The starting design was an 82-residue helical minibinder that laid its second and third helices against a largely helical face of its target, an anti-sigma factor antagonist from a Verrucomicrobiota bacterium.

Target sequence: MQIIVKKKDPAIILSIHGHFNAGDAPEFERIFNQHLDAGERRFVLNMAELTLINSAGLCSILATAKKIKERDGNLVVCALQGEALKVFEISGFTALFSLYPTEAAALKQV

Starting design: NEEEDEKILRKMKEELEKLEDKVIEALSKNPDEALRLFAKFLDRVAGFMEKLEKGKMSKKTYKKYKKLAKAIAKKLAKLFLN

The two are predicted to dock like this:
């Protein structure tokens, strides 16, 4: 898994590339915690290049969403597709997040 | 056949509901444990789905399972985000 971080004020965009598995959760959570601790509150998860995600990845996203909510922040998701979308749908996660087709659409609403 | 399908579905439902109960019980006591149990629940959902596909279950049975699993997962995730 690779995570590419972009800053487009007032938002932080995290683009997830590849497979999100249990071993990737600490780095994902660490990056979010760093930005949360720095005062950032508006987050976009860009899933365009996410090819596969499992239960550990889903739960890592859920734990992160809870921490952002506890700090009165916002987390939105964009460009979710393919097998990752199927996993989100089966897990009920599509109903939990604001989902947008593109990063641009997500930035307007975050 | 449909009778065997329903027996298998009932057993899978019972296992998912037991895990659901464990997640709910842990939510107020130990959030880290609740999250670990929820990951275990999601793994079990995926494993049962694979078994149903390999077992050549009817589309009706498969959809009933997906609906059940999705409903429980959504409930648990909403409680976690509470």
């Amino acid at each position: 898994m690779q995570i590419i971080v972009k800053k487009k004020d007032p938002a932080i965009i995290l683009s997830i590339h590849g497979h999100f598995n249990a071993g990737d959760a600490p780095e994902f959570e660490r990056i979010f915690n760093q930005h949360l601790d720095a005062g950032e509150r508006r987050f976009v998860l860009n899933m365009a290049e996410l090819t596969l995600i499992n239960s550990a990845g889903l739960c890592s996203i859920l734990a992160t969403a809870k921490k952002i909510k506890e700090r009165d922040g916002n987390l939105v998701v964009c460009a979710l597709q393919g097998e990752a979308l199927k996993v989100f749908e089966i897990s009920g996660f599509t109903a939990l997040f604001s989902l947008y087709p593109t990063e641009a659409a997500a930035l307007k609403q975050v | 056949n449909e009778e065997e399908d329903e027996k298998i579905l009932r057993k899978m439902k019972e296992e998912l509901e037991k895990l659901e109960d464990k997640v709910i019980e842990a939510l107020s006591k130990n959030p880290d444990e609740a999250l670990r149990l929820f990951a275990k629940f999601l793994d079990r959902v995926a494993g049962f789905m694979e078994k149903l596909e390999k077992g050549k279950m009817s589309k009706k049975t498969y959809k009933k399972y997906k609906k059940l699993a999705k409903a429980i997962a959504k409930k648990l995730a909403k409680l976690f985000l509470n």

From the binder's helix 2, Leu35, Phe38 and Leu42 covered a patch including target Leu58, Cys59, Leu62 and Phe93. Asp43 and the backbone of Ala39 hydrogen-bonded to target Ser55, while Met49 met target Ile90. Along helix 3, Lys70, Ala73, Lys74, Ala77 and Lys78 followed the target from Glu89 to Leu96, and Phe80 and Leu81 rested against target Leu62 and Lys66.

Every structure and binding outcome here came from computation, not measurement. Each mutant was built on and compared with the working design, the best sequence up to that point.

## Mutant 1: p.Ala77Gln

The swap p.Ala77Gln in helix 3 had a strongly negative predicted effect. Alanine had nestled against target Leu62 and Leu96. Glutamine traded Leu62 for Phe93, and binder Ala73 and Lys78 lost their contacts, suggesting that the longer, polar side chain fitted poorly in this hydrophobic spot. Alanine stayed.

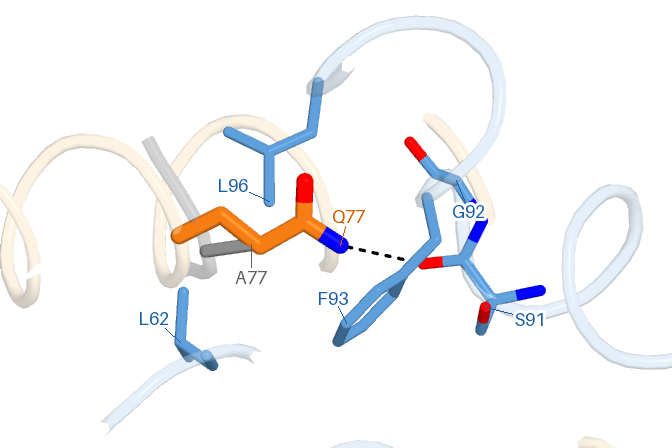
The p.Ala77Gln swap, with the old side chain gray, the new one orange, and target residues including Leu62, Phe93 and Leu96 blue. The close-ups each come from a single predicted structure, whose polar contacts are dashed; only those that persist from model to model count as bonds in the text.

## Mutant 2: p.Ala39His and p.Lys66Val

Together, p.Ala39His and p.Lys66Val were predicted to be neutral. In helix 2, histidine still hydrogen-bonded to target Ser55 and reached Ala56, while valine in helix 3 settled against target Ile90, which lysine had only grazed. Losses elsewhere, including binder Ala77's contact with target Leu62, may have offset those gains. Neither swap was kept.

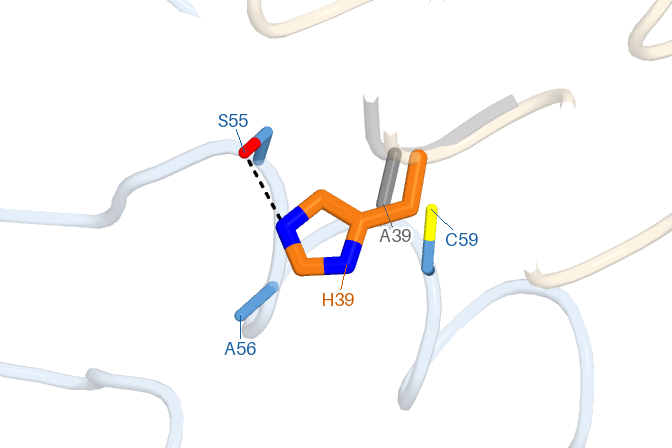
The p.Ala39His swap beside target Ser55, Ala56 and Cys59.

## Mutant 3: p.Lys66Arg

With p.Lys66Arg, the binder scored about level with the working design, which stayed unchanged. Arginine preserved the positive charge and, like lysine, remained at the fringe, just brushing target Glu89 and Ile90.

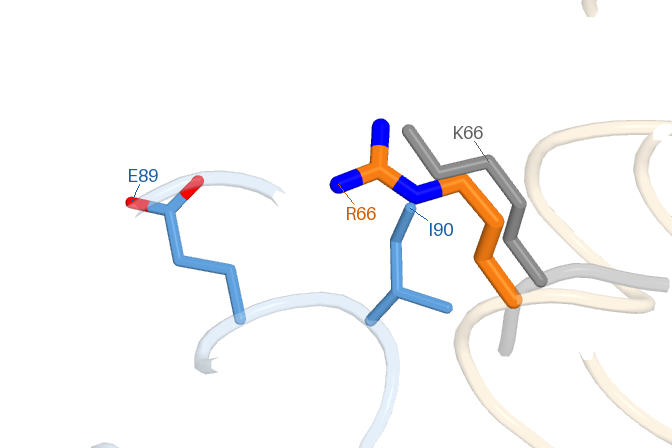
The p.Lys66Arg swap with target Glu89 and Ile90.

## Mutant 4: p.Ala69Lys and p.Lys74Trp

A mutant carrying p.Ala69Lys and p.Lys74Trp scored far below the working design and was dropped. In helix 3, Ala69 had skimmed target Ile90 and Lys74 had leaned on target Ala95. Both swaps added bulk, but the mutant could not be placed reliably on the target, so its contacts offered no explanation.

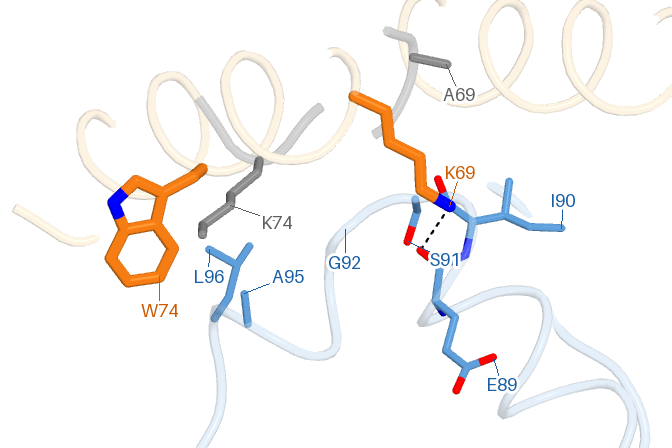
The p.Ala69Lys and p.Lys74Trp swaps with target Ile90, Gly92 and Ala95.

## Mutant 5: p.Leu35Asn and p.Leu81Phe

Combining p.Leu35Asn with p.Leu81Phe gave a mutant predicted to bind more weakly. Asparagine replaced a nonpolar contact with target Cys59 by a hydrogen bond to its backbone. Phenylalanine kept target Leu62 and Ala65 but exchanged Lys66 for Lys69. Either the added polarity or the bulkier ring could have been responsible, and both leucines remained.

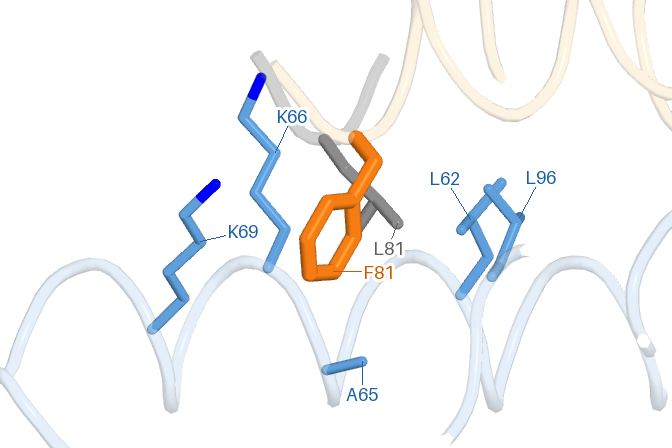
The p.Leu81Phe swap among target Leu62, Ala65, Lys66 and Lys69.

## Mutant 6: p.Phe80Tyr

Near the end of helix 3, p.Phe80Tyr was predicted to be beneficial. Tyrosine preserved phenylalanine's contacts with target Leu62 and Lys66, including the backbone hydrogen bond, and also reached Ala63. Its hydroxyl showed no new hydrogen bond, so fuller surface coverage was a plausible explanation. Tyr80 entered the working design.

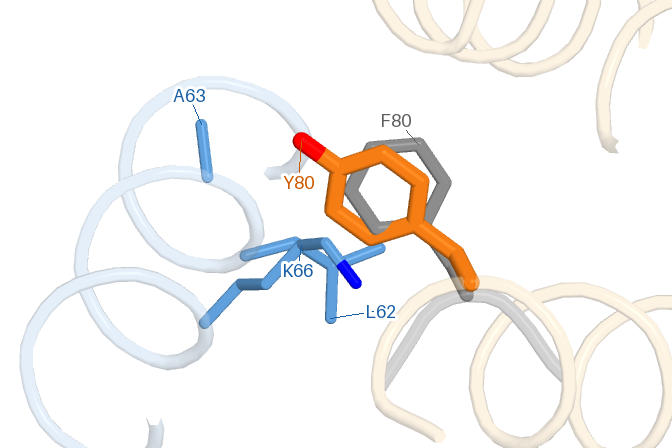
The p.Phe80Tyr swap beside target Leu62, Ala63 and Lys66.

## Mutant 7: p.Lys70Ser and p.Tyr80Phe

The predicted effect of p.Lys70Ser with the reversion p.Tyr80Phe was negative. Lys70 had lain against target Glu89 and Ile90, which the shorter serine hardly reached, and phenylalanine gave up target Ala63. Undoing the previous gain could have accounted for the decline, leaving serine's role unclear. The pair was discarded.

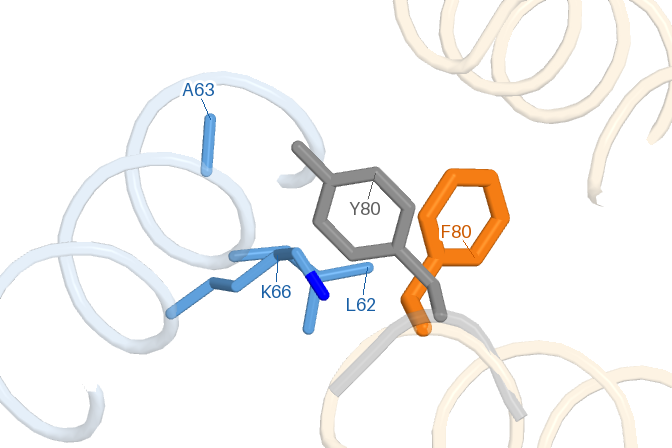
The p.Tyr80Phe swap with target Leu62, Ala63 and Lys66.

## Mutant 8: p.Leu35Met and p.Phe38Ile

Two helix 2 swaps, p.Leu35Met and p.Phe38Ile, were jointly predicted to be deleterious and were not kept. Methionine extended beyond target Cys59 to Leu62 and Ala63, but isoleucine met Cys59 in place of the ring's partners, Leu62 and Phe93. Binder Tyr80 also lost target Ala63. Both replacements were hydrophobic, so shape probably mattered here.

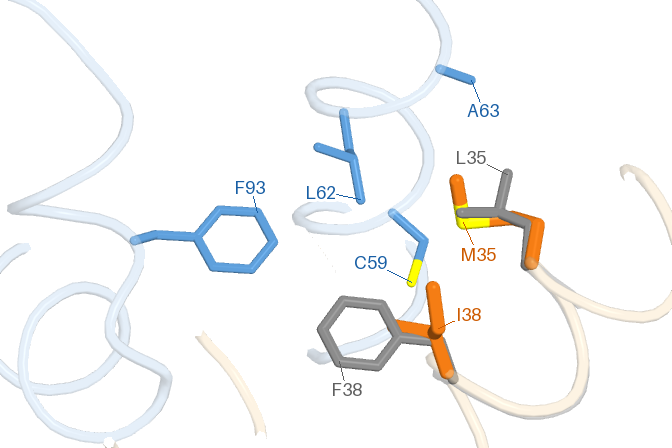
The p.Leu35Met and p.Phe38Ile swaps near target Cys59, Leu62, Ala63 and Phe93.

## Mutant 9: p.Lys70Ser and p.Lys74Gln

Pairing p.Lys70Ser with p.Lys74Gln produced a mutant predicted to bind more tightly. Serine let go of target Glu89 but held Ile90, while glutamine kept target Ala95 and added Gly92. Shorter, uncharged side chains may have sat more comfortably around this target loop, although neither could be credited alone. Both joined the working design.

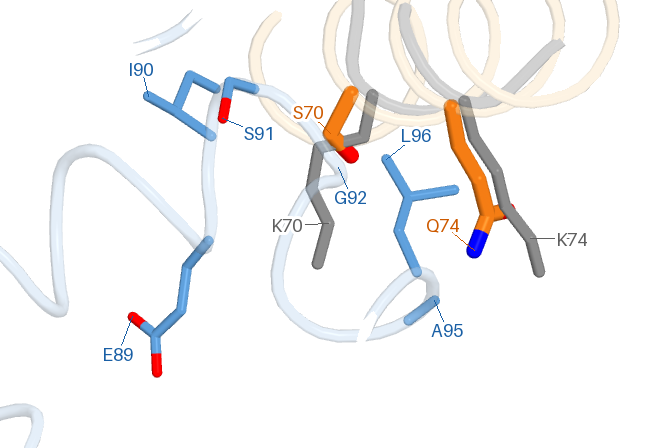
The p.Lys70Ser and p.Lys74Gln swaps along target Glu89, Ile90, Gly92 and Ala95.

## Mutant 10: p.Leu42Ala and p.Val45Ile

In helix 2, p.Leu42Ala plus p.Val45Ile had a large negative predicted effect. Leu42 had spanned target Ser55, Leu58 and Ser91, whereas alanine reached only Ser55. Position 45 touched target Ile90 either way. Trimming the leucine likely left a gap, and new hydrogen bonds from binder Ser70 to the target backbone did not rescue the mutant, which was set aside.

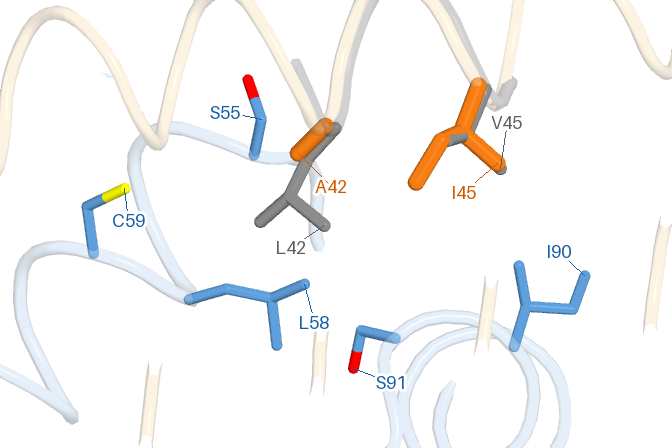
The p.Leu42Ala and p.Val45Ile swaps with target Ser55, Leu58, Ile90 and Ser91.

## Mutant 11: p.Asp43Asn and p.Ser70Leu

The mutant with p.Asp43Asn and p.Ser70Leu scored below the working design and was rejected. Asparagine maintained the hydrogen bond to target Ser55. Leucine contacted target Gly92 instead of Ile90, while binder Ala73 and Gln74 lost target Ser91 and Ala95, respectively. That hinted at crowding along helix 3, though the lost charge at position 43 could also have contributed.

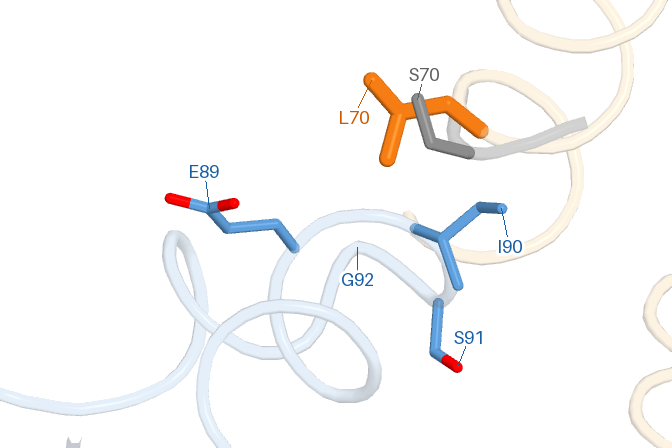
The p.Ser70Leu swap beside target Glu89, Ile90, Ser91 and Gly92.

## Mutant 12: p.Val45Ile

On its own, p.Val45Ile was predicted to be neutral, and valine stayed. Both branched side chains rested against target Ile90, with the extra carbon finding no new partner. This pointed to p.Leu42Ala as the likely cause of the large drop in mutant 10.

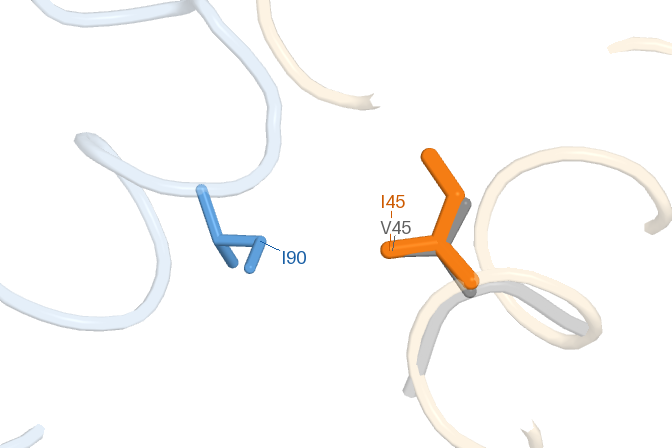
The p.Val45Ile swap next to target Ile90.

## Mutant 13: p.Ala39Ser and p.Asp43Ser

Introducing p.Ala39Ser and p.Asp43Ser left predicted binding essentially unchanged. Ala39 had by now only a glancing contact with target Ser55 and Cys59, whereas Ser39 hydrogen-bonded to the former and pressed against the latter. Ser43 lost aspartate's bond to Ser55, so the changes may have cancelled. Neither was adopted.

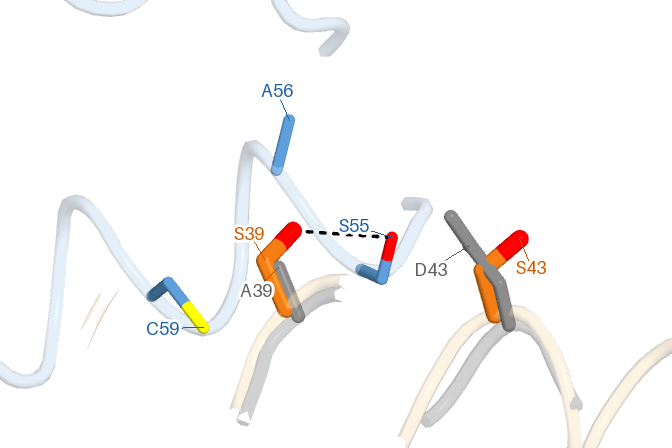
The p.Ala39Ser and p.Asp43Ser swaps near target Ser55, Ala56 and Cys59.

## Mutant 14: p.Ser70Phe and p.Leu81Phe

With p.Ser70Phe and p.Leu81Phe, the design was predicted to bind far more weakly. Phe70 added target Glu89 and Gly92 to serine's Ile90 contact, and Phe81 added target Lys69. Between them, however, binder Gln74 lost target Gly92 and Ala77 lost target Leu62. The rings may have propped helix 3 away from its seat, and neither was retained.

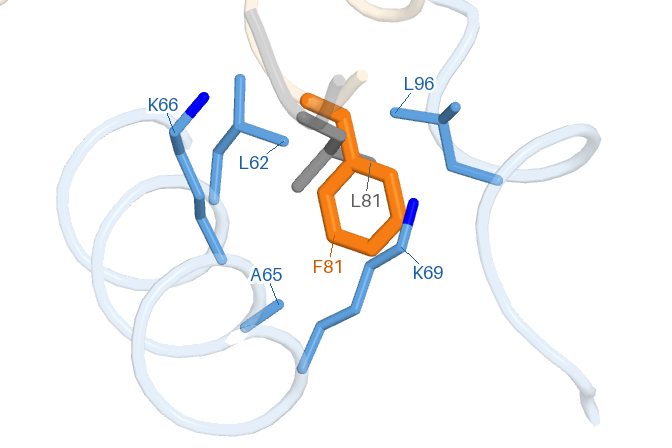
The p.Leu81Phe swap with target Leu62, Ala65, Lys66 and Lys69.

## Mutant 15: p.Ala77Phe

The single swap p.Ala77Phe was predicted to be strongly deleterious and was dropped. The ring kept target Leu62 and Leu96 and gained Gly92 and Phe93, but binder Phe38 lost Phe93, and binder Lys66 and Ser70 lost target Ile90. Since polar glutamine had also fared badly here, size looked like the common problem.

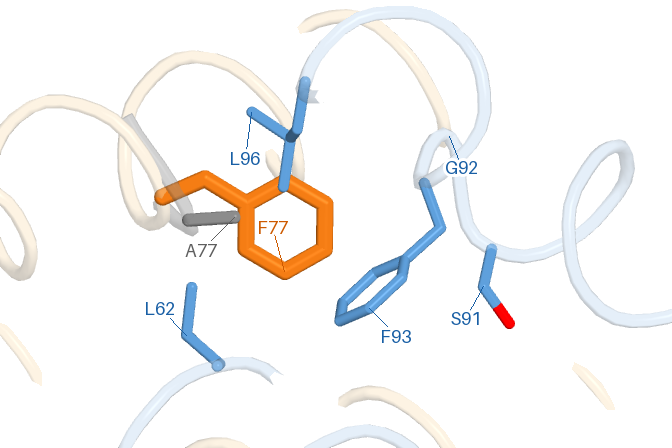
The p.Ala77Phe swap among target Leu62, Gly92, Phe93 and Leu96.

## Mutant 16: p.Ala77Arg and p.Leu81Gln

The combination of p.Ala77Arg and p.Leu81Gln scored far below the working design and went no further. Both original residues had made nonpolar contacts around target Leu62. Modelling gave no trustworthy arrangement for the new complex, so a poor fit for the large, charged arginine was only an inference from earlier swaps.

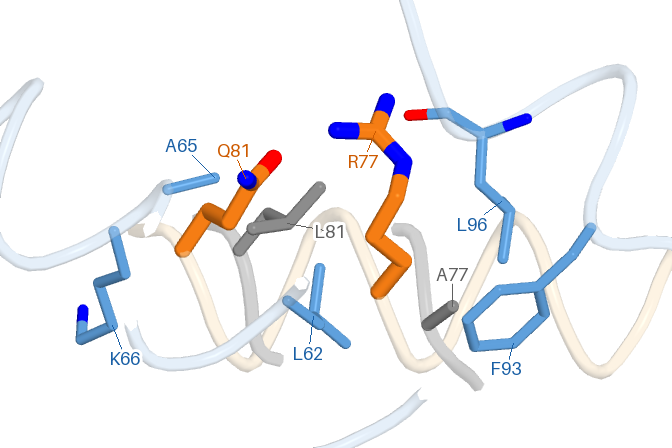
The p.Ala77Arg and p.Leu81Gln swaps with target Leu62, Ala65, Lys66 and Leu96.

## Mutant 17: p.Ala77Gly

For p.Ala77Gly, the predicted effect was negligible. Without alanine's methyl group, contact with target Leu62 and Leu96 became faint, while binder Ala39 gained target Cys59 and the Leu81 backbone hydrogen-bonded to target Lys69. The site apparently tolerated spare room much better than extra bulk. The working design kept alanine.

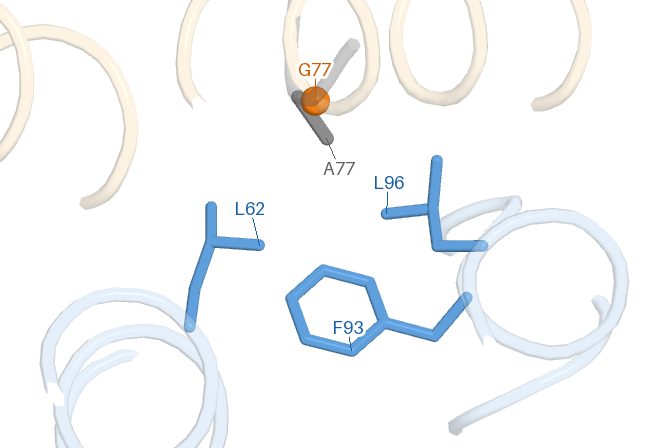
The p.Ala77Gly swap beside target Leu62, Phe93 and Leu96.

## Mutant 18: p.Ala69Pro and p.Tyr80Phe

A mutant bearing p.Ala69Pro and p.Tyr80Phe scored about the same as the working design and was not taken forward. Proline, like alanine, scarcely met target Ile90, and phenylalanine again lost target Ala63. Proline usually strains a helix and tyrosine had helped before. New contacts elsewhere, such as binder Leu42 with target Phe93, may have compensated, but did not clearly explain the tie.

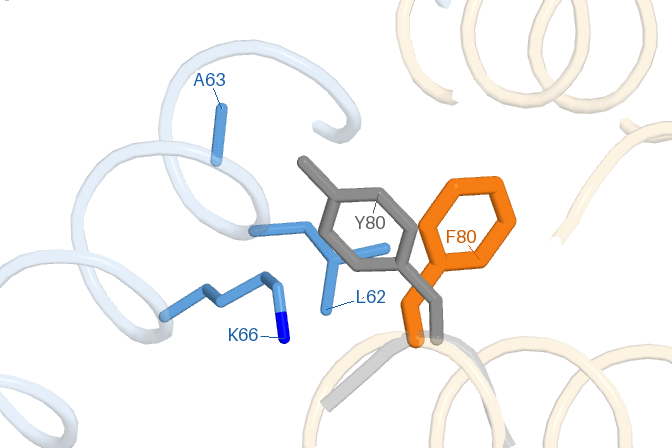
The p.Tyr80Phe swap near target Leu62, Ala63 and Lys66.

## Mutant 19: p.Met49Arg and p.Ala73Ser

The predicted effect of p.Met49Arg with p.Ala73Ser was positive, and both were kept. In helix 2, arginine preserved methionine's contact with target Ile90 and added a salt bridge to Glu83, a natural fit for a long chain with a charged tip. Serine stayed against target Ser91. Binder Tyr65 also gained target Ile90, while Ser70 exchanged its packing there for a hydrogen bond between backbones. The salt bridge plausibly helped, but neither swap was tested alone.

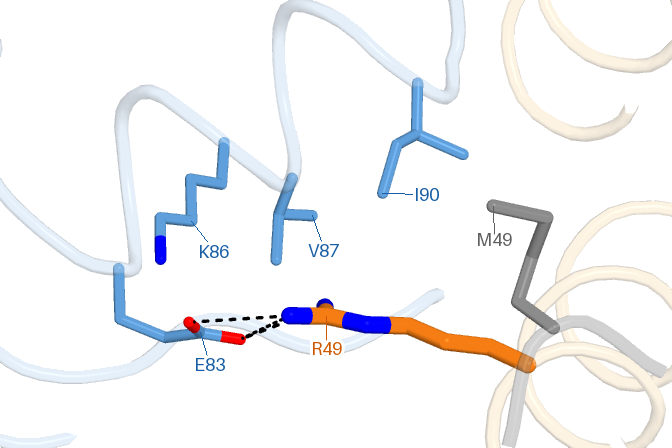
The p.Met49Arg swap with target Glu83, Lys86, Val87 and Ile90.

## The resulting design

The best design came from mutant 19 and scored far above the start, with a confidently predicted interface. It carried p.Met49Arg, p.Lys70Ser, p.Ala73Ser, p.Lys74Gln and p.Phe80Tyr.

Final sequence: NEEEDEKILRKMKEELEKLEDKVIEALSKNPDEALRLFAKFLDRVAGFREKLEKGKMSKKTYKKYKKLASAISQKLAKLYLN

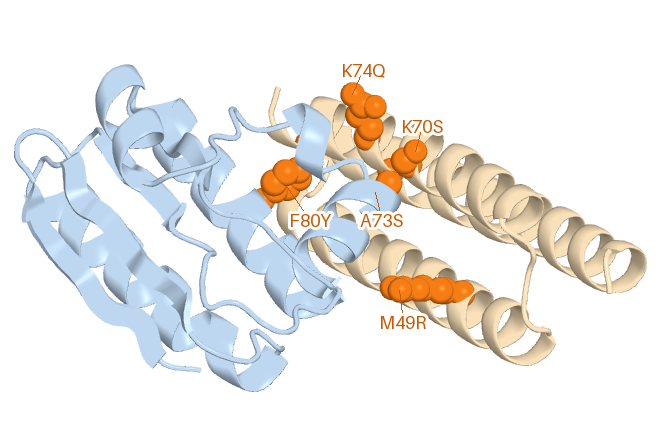
The whole final complex, with the target pale blue, the binder pale orange and side chains that differ from the start as orange spheres.

For this target, the predictions favored a closely fitted hydrophobic center, with binder Leu35, Phe38, Leu42, Ala77 and Leu81 covering target Leu58, Cys59, Leu62, Phe93 and Leu96. The clearest preferences were a very small residue at binder position 77, leucine over alanine at 42, and tyrosine at 80, although phenylalanine matched it in one paired mutant.

Around that center, they favored polar binder residues: a hydrogen-bond partner for target Ser55, Ser70 together with Gln74 near target Gly92, and Arg49 facing target Glu83 in combination with Ser73. Positions 39, 45 and 66 appeared tolerant of the swaps tried.

Above all, the predictions argued against bulk at 77. Paired swaps also cautioned against large hydrophobic residues at 70 or 74, phenylalanine at 81, and removing the ring at 38. A larger side chain often touched more of the target while its neighbors lost contact, so the favored designs were those that let both helices stay seated.